# Substitutions in a minibinder against a bacterial EFTu/EF1A C-terminal domain protein

The target was a bacterial translation elongation factor EFTu/EF1A C-terminal domain-containing protein.

Target sequence: MIGTDENRAVLHVEVIFWGGKRKSPPSLVSGKYSPHFVVTGTTEYLGVCFLDGTERCAFDETALGNAQPLYPDTIDYAPLENNAEFLIYEGAKVVGKGRVLGRTVPYQVKQQRK

Starting binder sequence: NEEELLTEEELDRASRIANEFIHEAQGMKSIIELNRAMALFLKKYGKDDKVVQKYLKESYPVGRKIVLKALQ

The two are predicted to dock like this:
């Protein structure tokens, strides 16, 4: 999927964060939270950045988020298909888990280049 | 105790830097490249930042596993 619009699709996910070295779960709305997803049964680290989601996540409670692929030109995001389950990494640390609920390819109505 | 004192900004920044190292490791073809990248990341991002240093050093084994698997 590298080089396709599908590889840029925003990932609609549900996530659960586990307690760790933080006082609270990460912010999904700051625009600065950029974890890796690793799909269950795979070894690829799929970098994303959360665009928005549940404003005040609580540990061990399901939150919703919309995550954008960070490396769509070099990493294949196809493993993050609907219902794919994944672990959430901050560096080497597993901080939670999630599941893909859907994907939306960004609409580029003002993009007039070929 | 130090585990409870990290701020969201410290965690997010250190996490992003460590994740960038891991991402770069996924395109590497030798341990020499990996070691050079670790040295550069520590120099660029880890100077005077012990949180970043810790995250990067903890990420090195992950990067090594990635590179060694790619060489098989």

All structures and effects on binding described here were computed predictions, not measurements.

## Variant 1: E3D and N19S

With E3D and N19S, the modelled interaction became much weaker. Asn19, in the binder's first helix, had hydrogen-bonded to the backbone of target Ser34 and Gly91, while lying against target His36 and bonding to it through its own backbone. Serine kept only a bond to His36, probably being too short to span the site. Loop position 3 lost just a marginal contact with target Lys21.

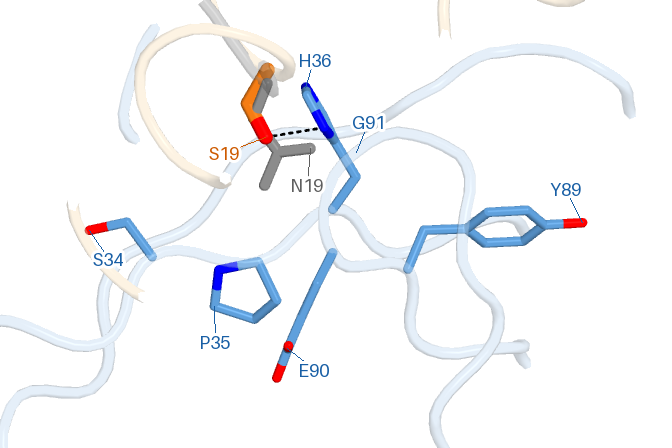
N19S, with the old side chain gray, the new one orange, and target residues including Ser34, His36 and Gly91 blue. Only one of the repeated predictions is pictured each time, with dashes for its possible hydrogen bonds; the discussion ignores those that don't recur across predictions.

## Variant 2: E4Q and V62K

E4Q and V62K weakened the predicted interaction. Val62, in binder helix 3, had rested against target Tyr45 and Ala92. Lysine kept these contacts, reached target Tyr89 and hydrogen-bonded to Tyr45, but a charge may be costly on this largely nonpolar patch. Loop position 4 also stopped grazing target Lys23.

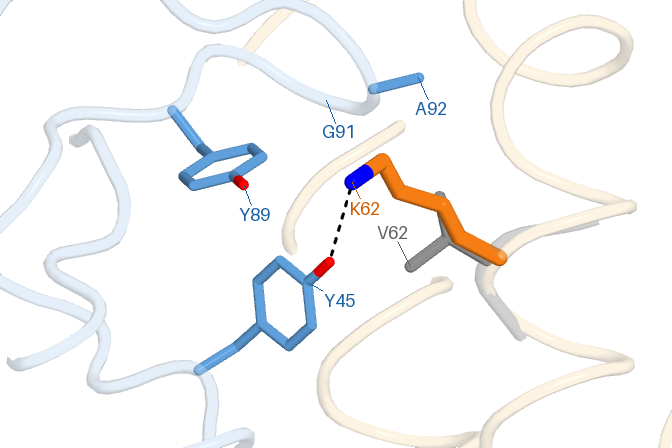
V62K beside target Tyr45, Tyr89 and Ala92.

## Variant 3: S59A

S59A strengthened the modelled interaction, and this variant became the parent sequence. Ser59 in helix 3 had brushed target Gly91 and Ala92, whereas alanine brushed only Ala92. These contacts did not explain the gain, although alanine's preference for helices may have contributed.

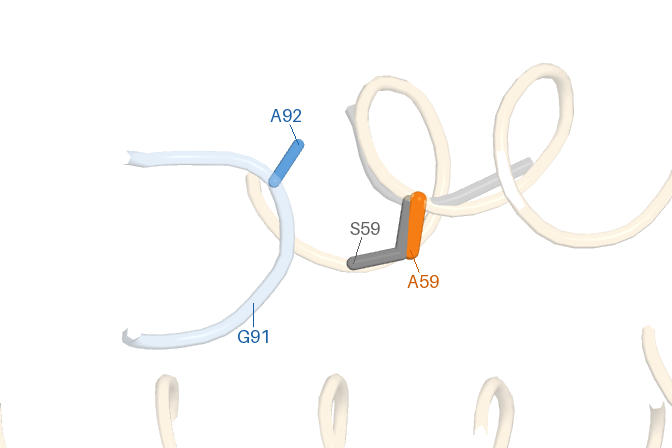
S59A near target Gly91 and Ala92.

## Variant 4: D12N and S15A

Together, D12N and S15A in helix 1 made the predicted interaction stronger, and both were carried forward. Position 12 exchanged a salt bridge with target Arg22 for a hydrogen bond, and Ala15 sat against target Glu90 as serine had. Binder Arg16 lost its bond to the backbone of target Lys32. Alanine may again have steadied a helix, but neither substitution was tested alone.

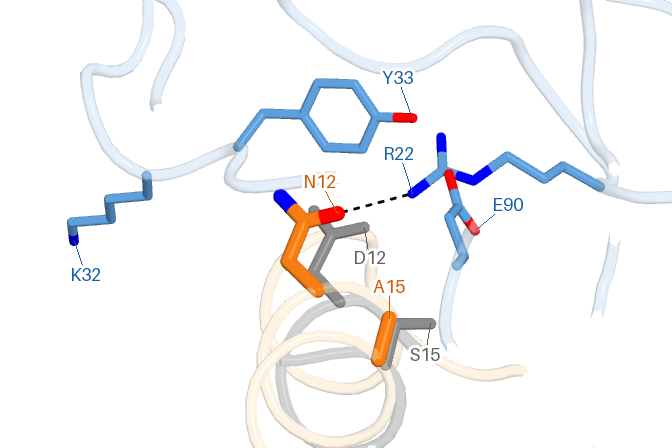
D12N and S15A with target Arg22, Lys32, Tyr33 and Glu90.

## Variant 5: N19D and H23E

N19D with H23E left the modelled interaction far weaker, and the binder could not be placed reliably. In the parent sequence, His23 of helix 1 lay against target Tyr71 and Ile75, a surface that may suit a negative charge poorly. Aspartate at 19 lacks the amide with which asparagine can donate hydrogen bonds to the target backbone.

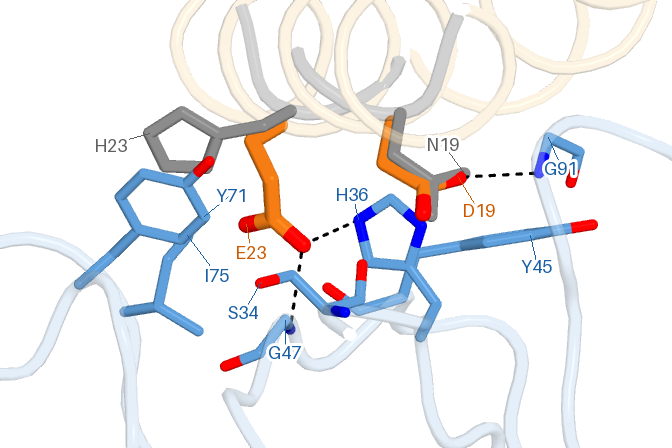
N19D and H23E with target Ser34, His36, Tyr71, Ile75 and Gly91.

## Variant 6: E9Q and Q26S

After E9Q and Q26S, both in helix 1, the computed interaction weakened sharply. Gln26 had leaned on target Tyr45 and hydrogen-bonded to its backbone, while the shorter serine only skimmed target Ile75. Position 9 had no persistent contact in either parent or variant, making Q26S the likelier cause. Target Lys93 also traded a hydrogen bond with binder Tyr55 for a salt bridge with binder Glu58.

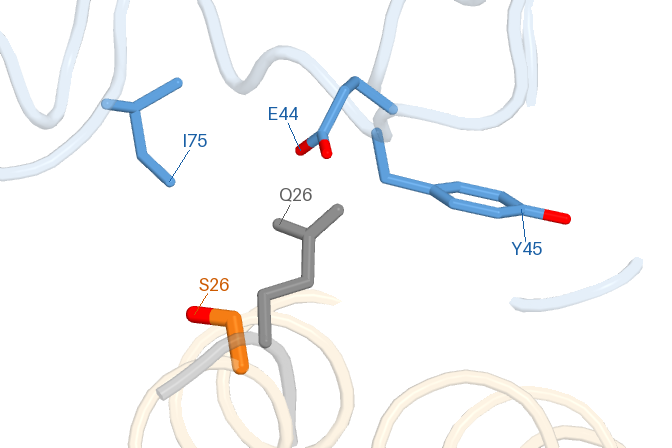
Q26S near target Glu44, Tyr45 and Ile75.

## Variant 7: I32E and K65E

I32E in helix 2 and K65E in helix 3 left the modelled interaction essentially unchanged and were not kept. Neither position engaged the target consistently, before or after. Binder Tyr55 lost its packing against target Lys93, and binder Lys69 its hydrogen bond to target Thr43, suggesting that neither contact was critical.

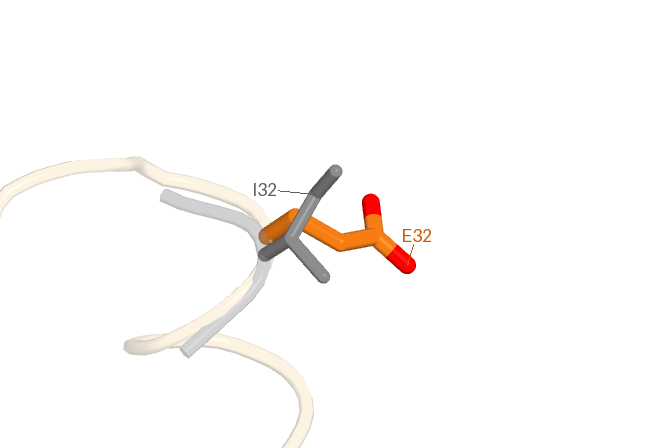
I32E, with no target residue close enough to be drawn.

## Variant 8: N19R and E58D

Combining N19R and E58D gave a much weaker predicted interaction. Arg19 still bonded to the backbone of target Ser34 and reached target Leu70 and Tyr71, but lost the hydrogen bonds to Gly91 and His36. The added reach apparently could not replace them. In helix 3, Asp58 lost a light contact with target Lys93, and Tyr55 stopped packing against that lysine.

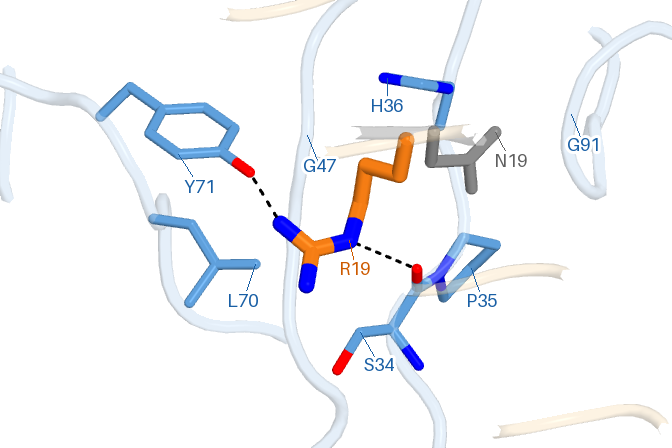
N19R among target Ser34, His36, Leu70, Tyr71 and Gly91.

## Variant 9: E8I, V62R and K69M

E8I, V62R and K69M greatly weakened the modelled interaction, leaving no trustworthy bound arrangement. Glu8 in helix 1 had contacted target Pro26 and bonded to the Ser27 backbone, and binder Lys69 had bonded to target Thr43. Nonpolar side chains cannot form such bonds, and Arg62 put a bulky charge where valine had met target Tyr45 and Ala92. Any of these could have contributed.

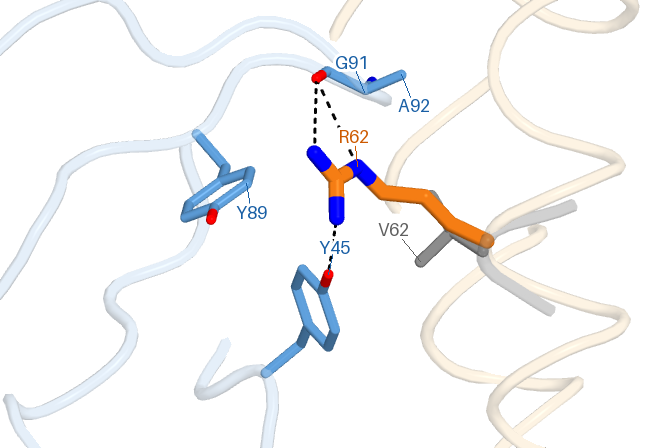
V62R with target Tyr45, Tyr89 and Ala92.

## Variant 10: E20Q and V62A

With E20Q and V62A, the computed interaction got weaker. Gln20 in helix 1 turned a faint contact with target Tyr71 into a hydrogen bond. Ala62, however, lost target Ala92 and scarcely reached Tyr45, so the missing nonpolar packing plausibly outweighed the new bond.

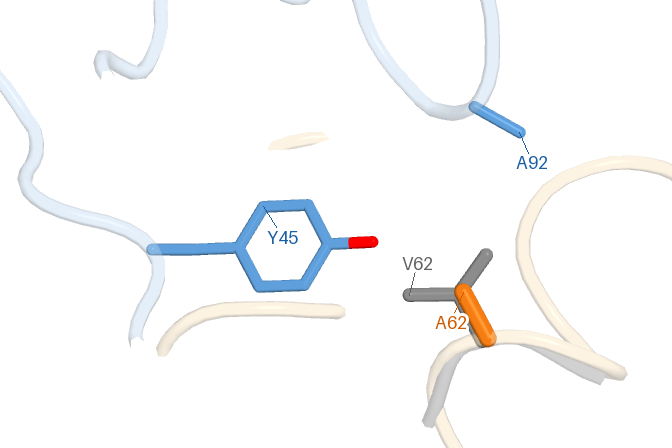
V62A beside target Tyr45 and Ala92.

## Variant 11: N19L

N19L alone made the modelled interaction much weaker. Leucine nestled among target Ser34, Pro35, His36, Leu70 and Tyr71 but formed none of asparagine's hydrogen bonds. New contacts from binder Arg16 to target Ser34 and Leu70, and from binder Gln26 to target Ile75, did not compensate. Since leucine and asparagine are similar in shape, this pointed to a need for polar bonding here.

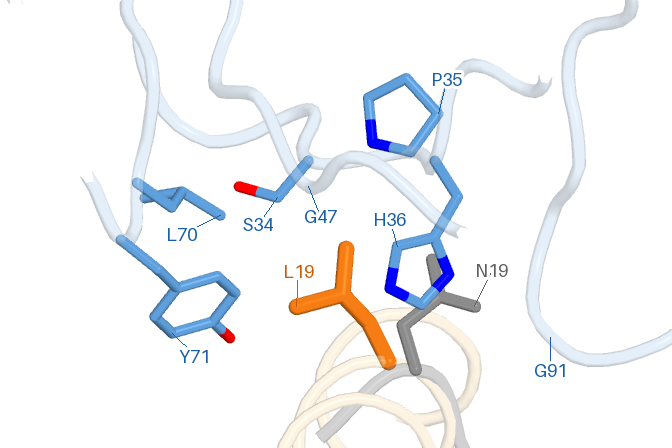
N19L among target Ser34, Pro35, His36, Leu70 and Tyr71.

## Variant 12: L5E, D48N and Y55M

L5E, D48N and Y55M produced a stronger predicted interaction, and all entered the parent sequence. Where loop residue Leu5 had only grazed target Lys23, glutamate lay along it and formed a salt bridge. Met55 gave up tyrosine's hydrogen bond and packing with target Lys93 and settled against target Glu90. Loop position 48 made no lasting contact either way. The new charge pair and the repacking were both plausible contributors.

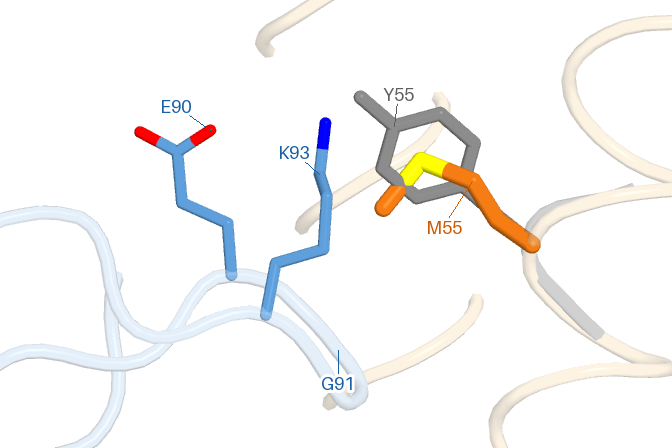
Y55M near target Glu90, Gly91 and Lys93.

## Variant 13: E8V and I22M

Introducing E8V and I22M weakened the modelled interaction greatly, and the binder's placement became uncertain. Ile22 in helix 1 had fitted among target His36, Tyr45 and Gly91, where a longer, more flexible methionine may sit poorly. Valine also removed the carboxylate from position 8, which had bonded to target Ser27, so the cause remained ambiguous.

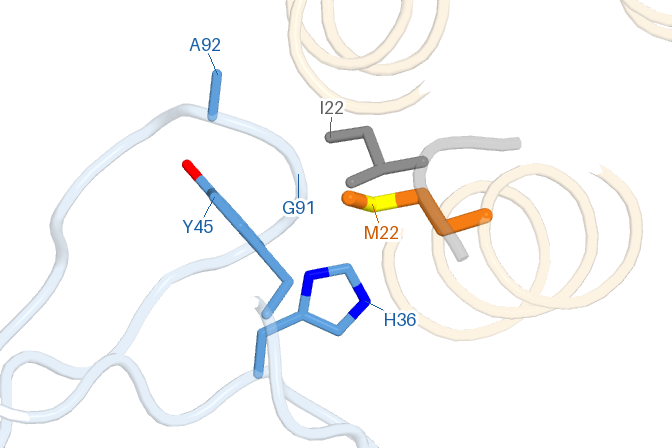
I22M with target His36, Tyr45 and Gly91.

## Variant 14: L11E, D49N and M55Y

L11E, D49N and M55Y made the computed interaction weaker. Leu11 in helix 1 had lain against target Arg22, whereas glutamate only brushed target Lys93. Tyr55 regained its bond to Lys93 but left target Glu90, and loop position 49 remained without a stable contact. Binder Glu8 shifted from target Pro26 and Ser27 to Arg22 and Ser24, and binder Glu5 lost its salt bridge. The cost may have been spread across this rearrangement.

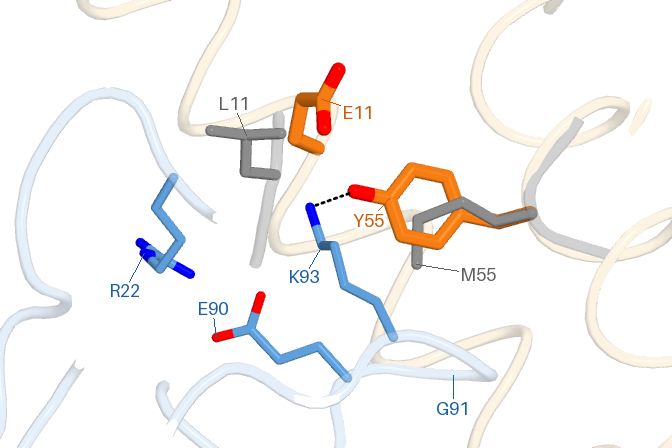
M55Y and L11E with target Arg22, Glu90 and Lys93.

## Variant 15: N19H, I22L and K54D

For N19H, I22L and K54D, the modelled interaction was far weaker, and no dependable complex emerged. K54D in helix 3 removed a positive charge near target Lys21, which in principle should help. Any benefit was probably overwhelmed by the bulkier ring at the hydrogen-bonding position 19, the altered branching at 22, or both.

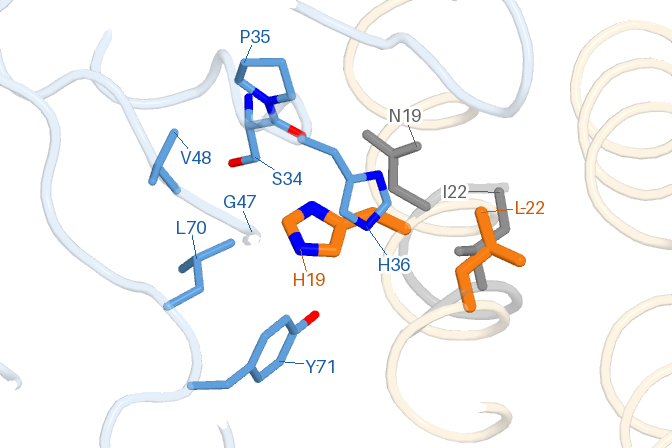
N19H and I22L near target Ser34, His36, Leu70 and Tyr71.

## Variant 16: N12D, A18S and I22H

N12D, A18S and I22H, all in helix 1, sharply weakened the predicted interaction and left the binding geometry unresolved. Asn12 had bonded to target Arg22 and rested on Tyr33, while Ala18 had lightly touched target Gly91. A polar ring in place of the packed Ile22 was a likely problem, though its effect was not isolated.

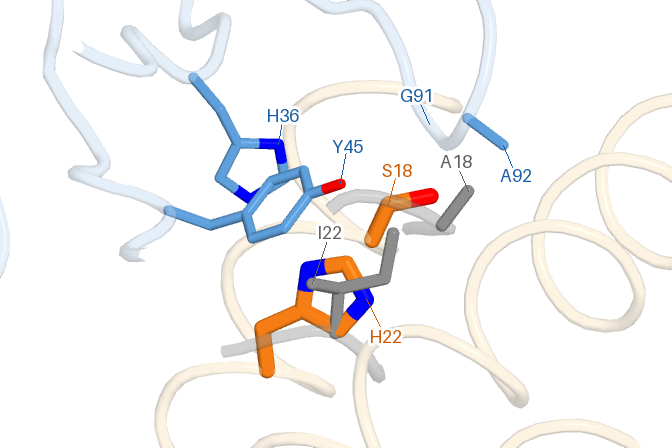
I22H and A18S with target His36, Tyr45, Gly91 and Ala92.

## The resulting design

Variant 12 was the best overall, carrying L5E, D12N, S15A, D48N, Y55M and S59A. Its modelled interaction was much stronger than that of the starting binder, and its interface was predicted with confidence.

Final binder sequence: NEEEELTEEELNRAARIANEFIHEAQGMKSIIELNRAMALFLKKYGKNDKVVQKMLKEAYPVGRKIVLKALQ

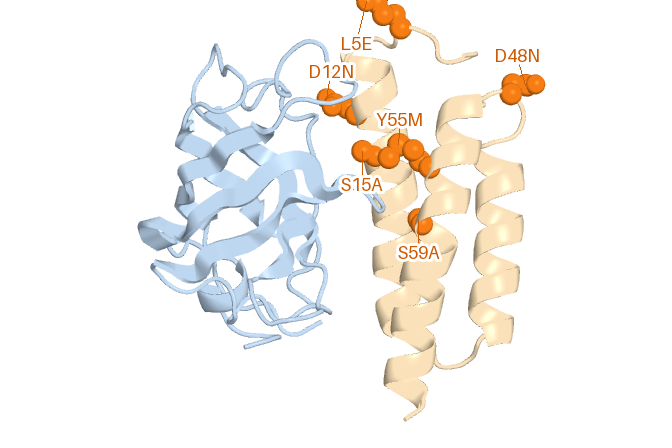
The whole final complex, with the target pale blue, the binder pale orange, and side chains that differ from the start as orange spheres.

## What this target wants from a binder

The predictions most clearly favored asparagine at binder position 19, hydrogen-bonded to target Ser34, His36 and Gly91. Every variant replacing it fared far worse, even when it added packing. They also favored isoleucine at 22 against target His36 and Tyr45, glutamine at 26 reaching the Tyr45 backbone, and a compact nonpolar valine at 62 against Tyr45 and Ala92, although these positions were only changed alongside others.

Around this core, the predictions more tentatively favored binder His23 against target Tyr71 and Ile75, glutamates at 5 and 8 facing target Lys23 and Ser27, binder Leu11 and Asn12 beside target Arg22, and binder Met55 against target Glu90. Alanine was preferred to serine at helical position 59, and possibly at 15.

The changes to avoid, by these predictions, were trading the hydrogen bonds at 19 for bulk, reshaping 22, shortening 26, making 8 nonpolar, and either charging or shrinking 62.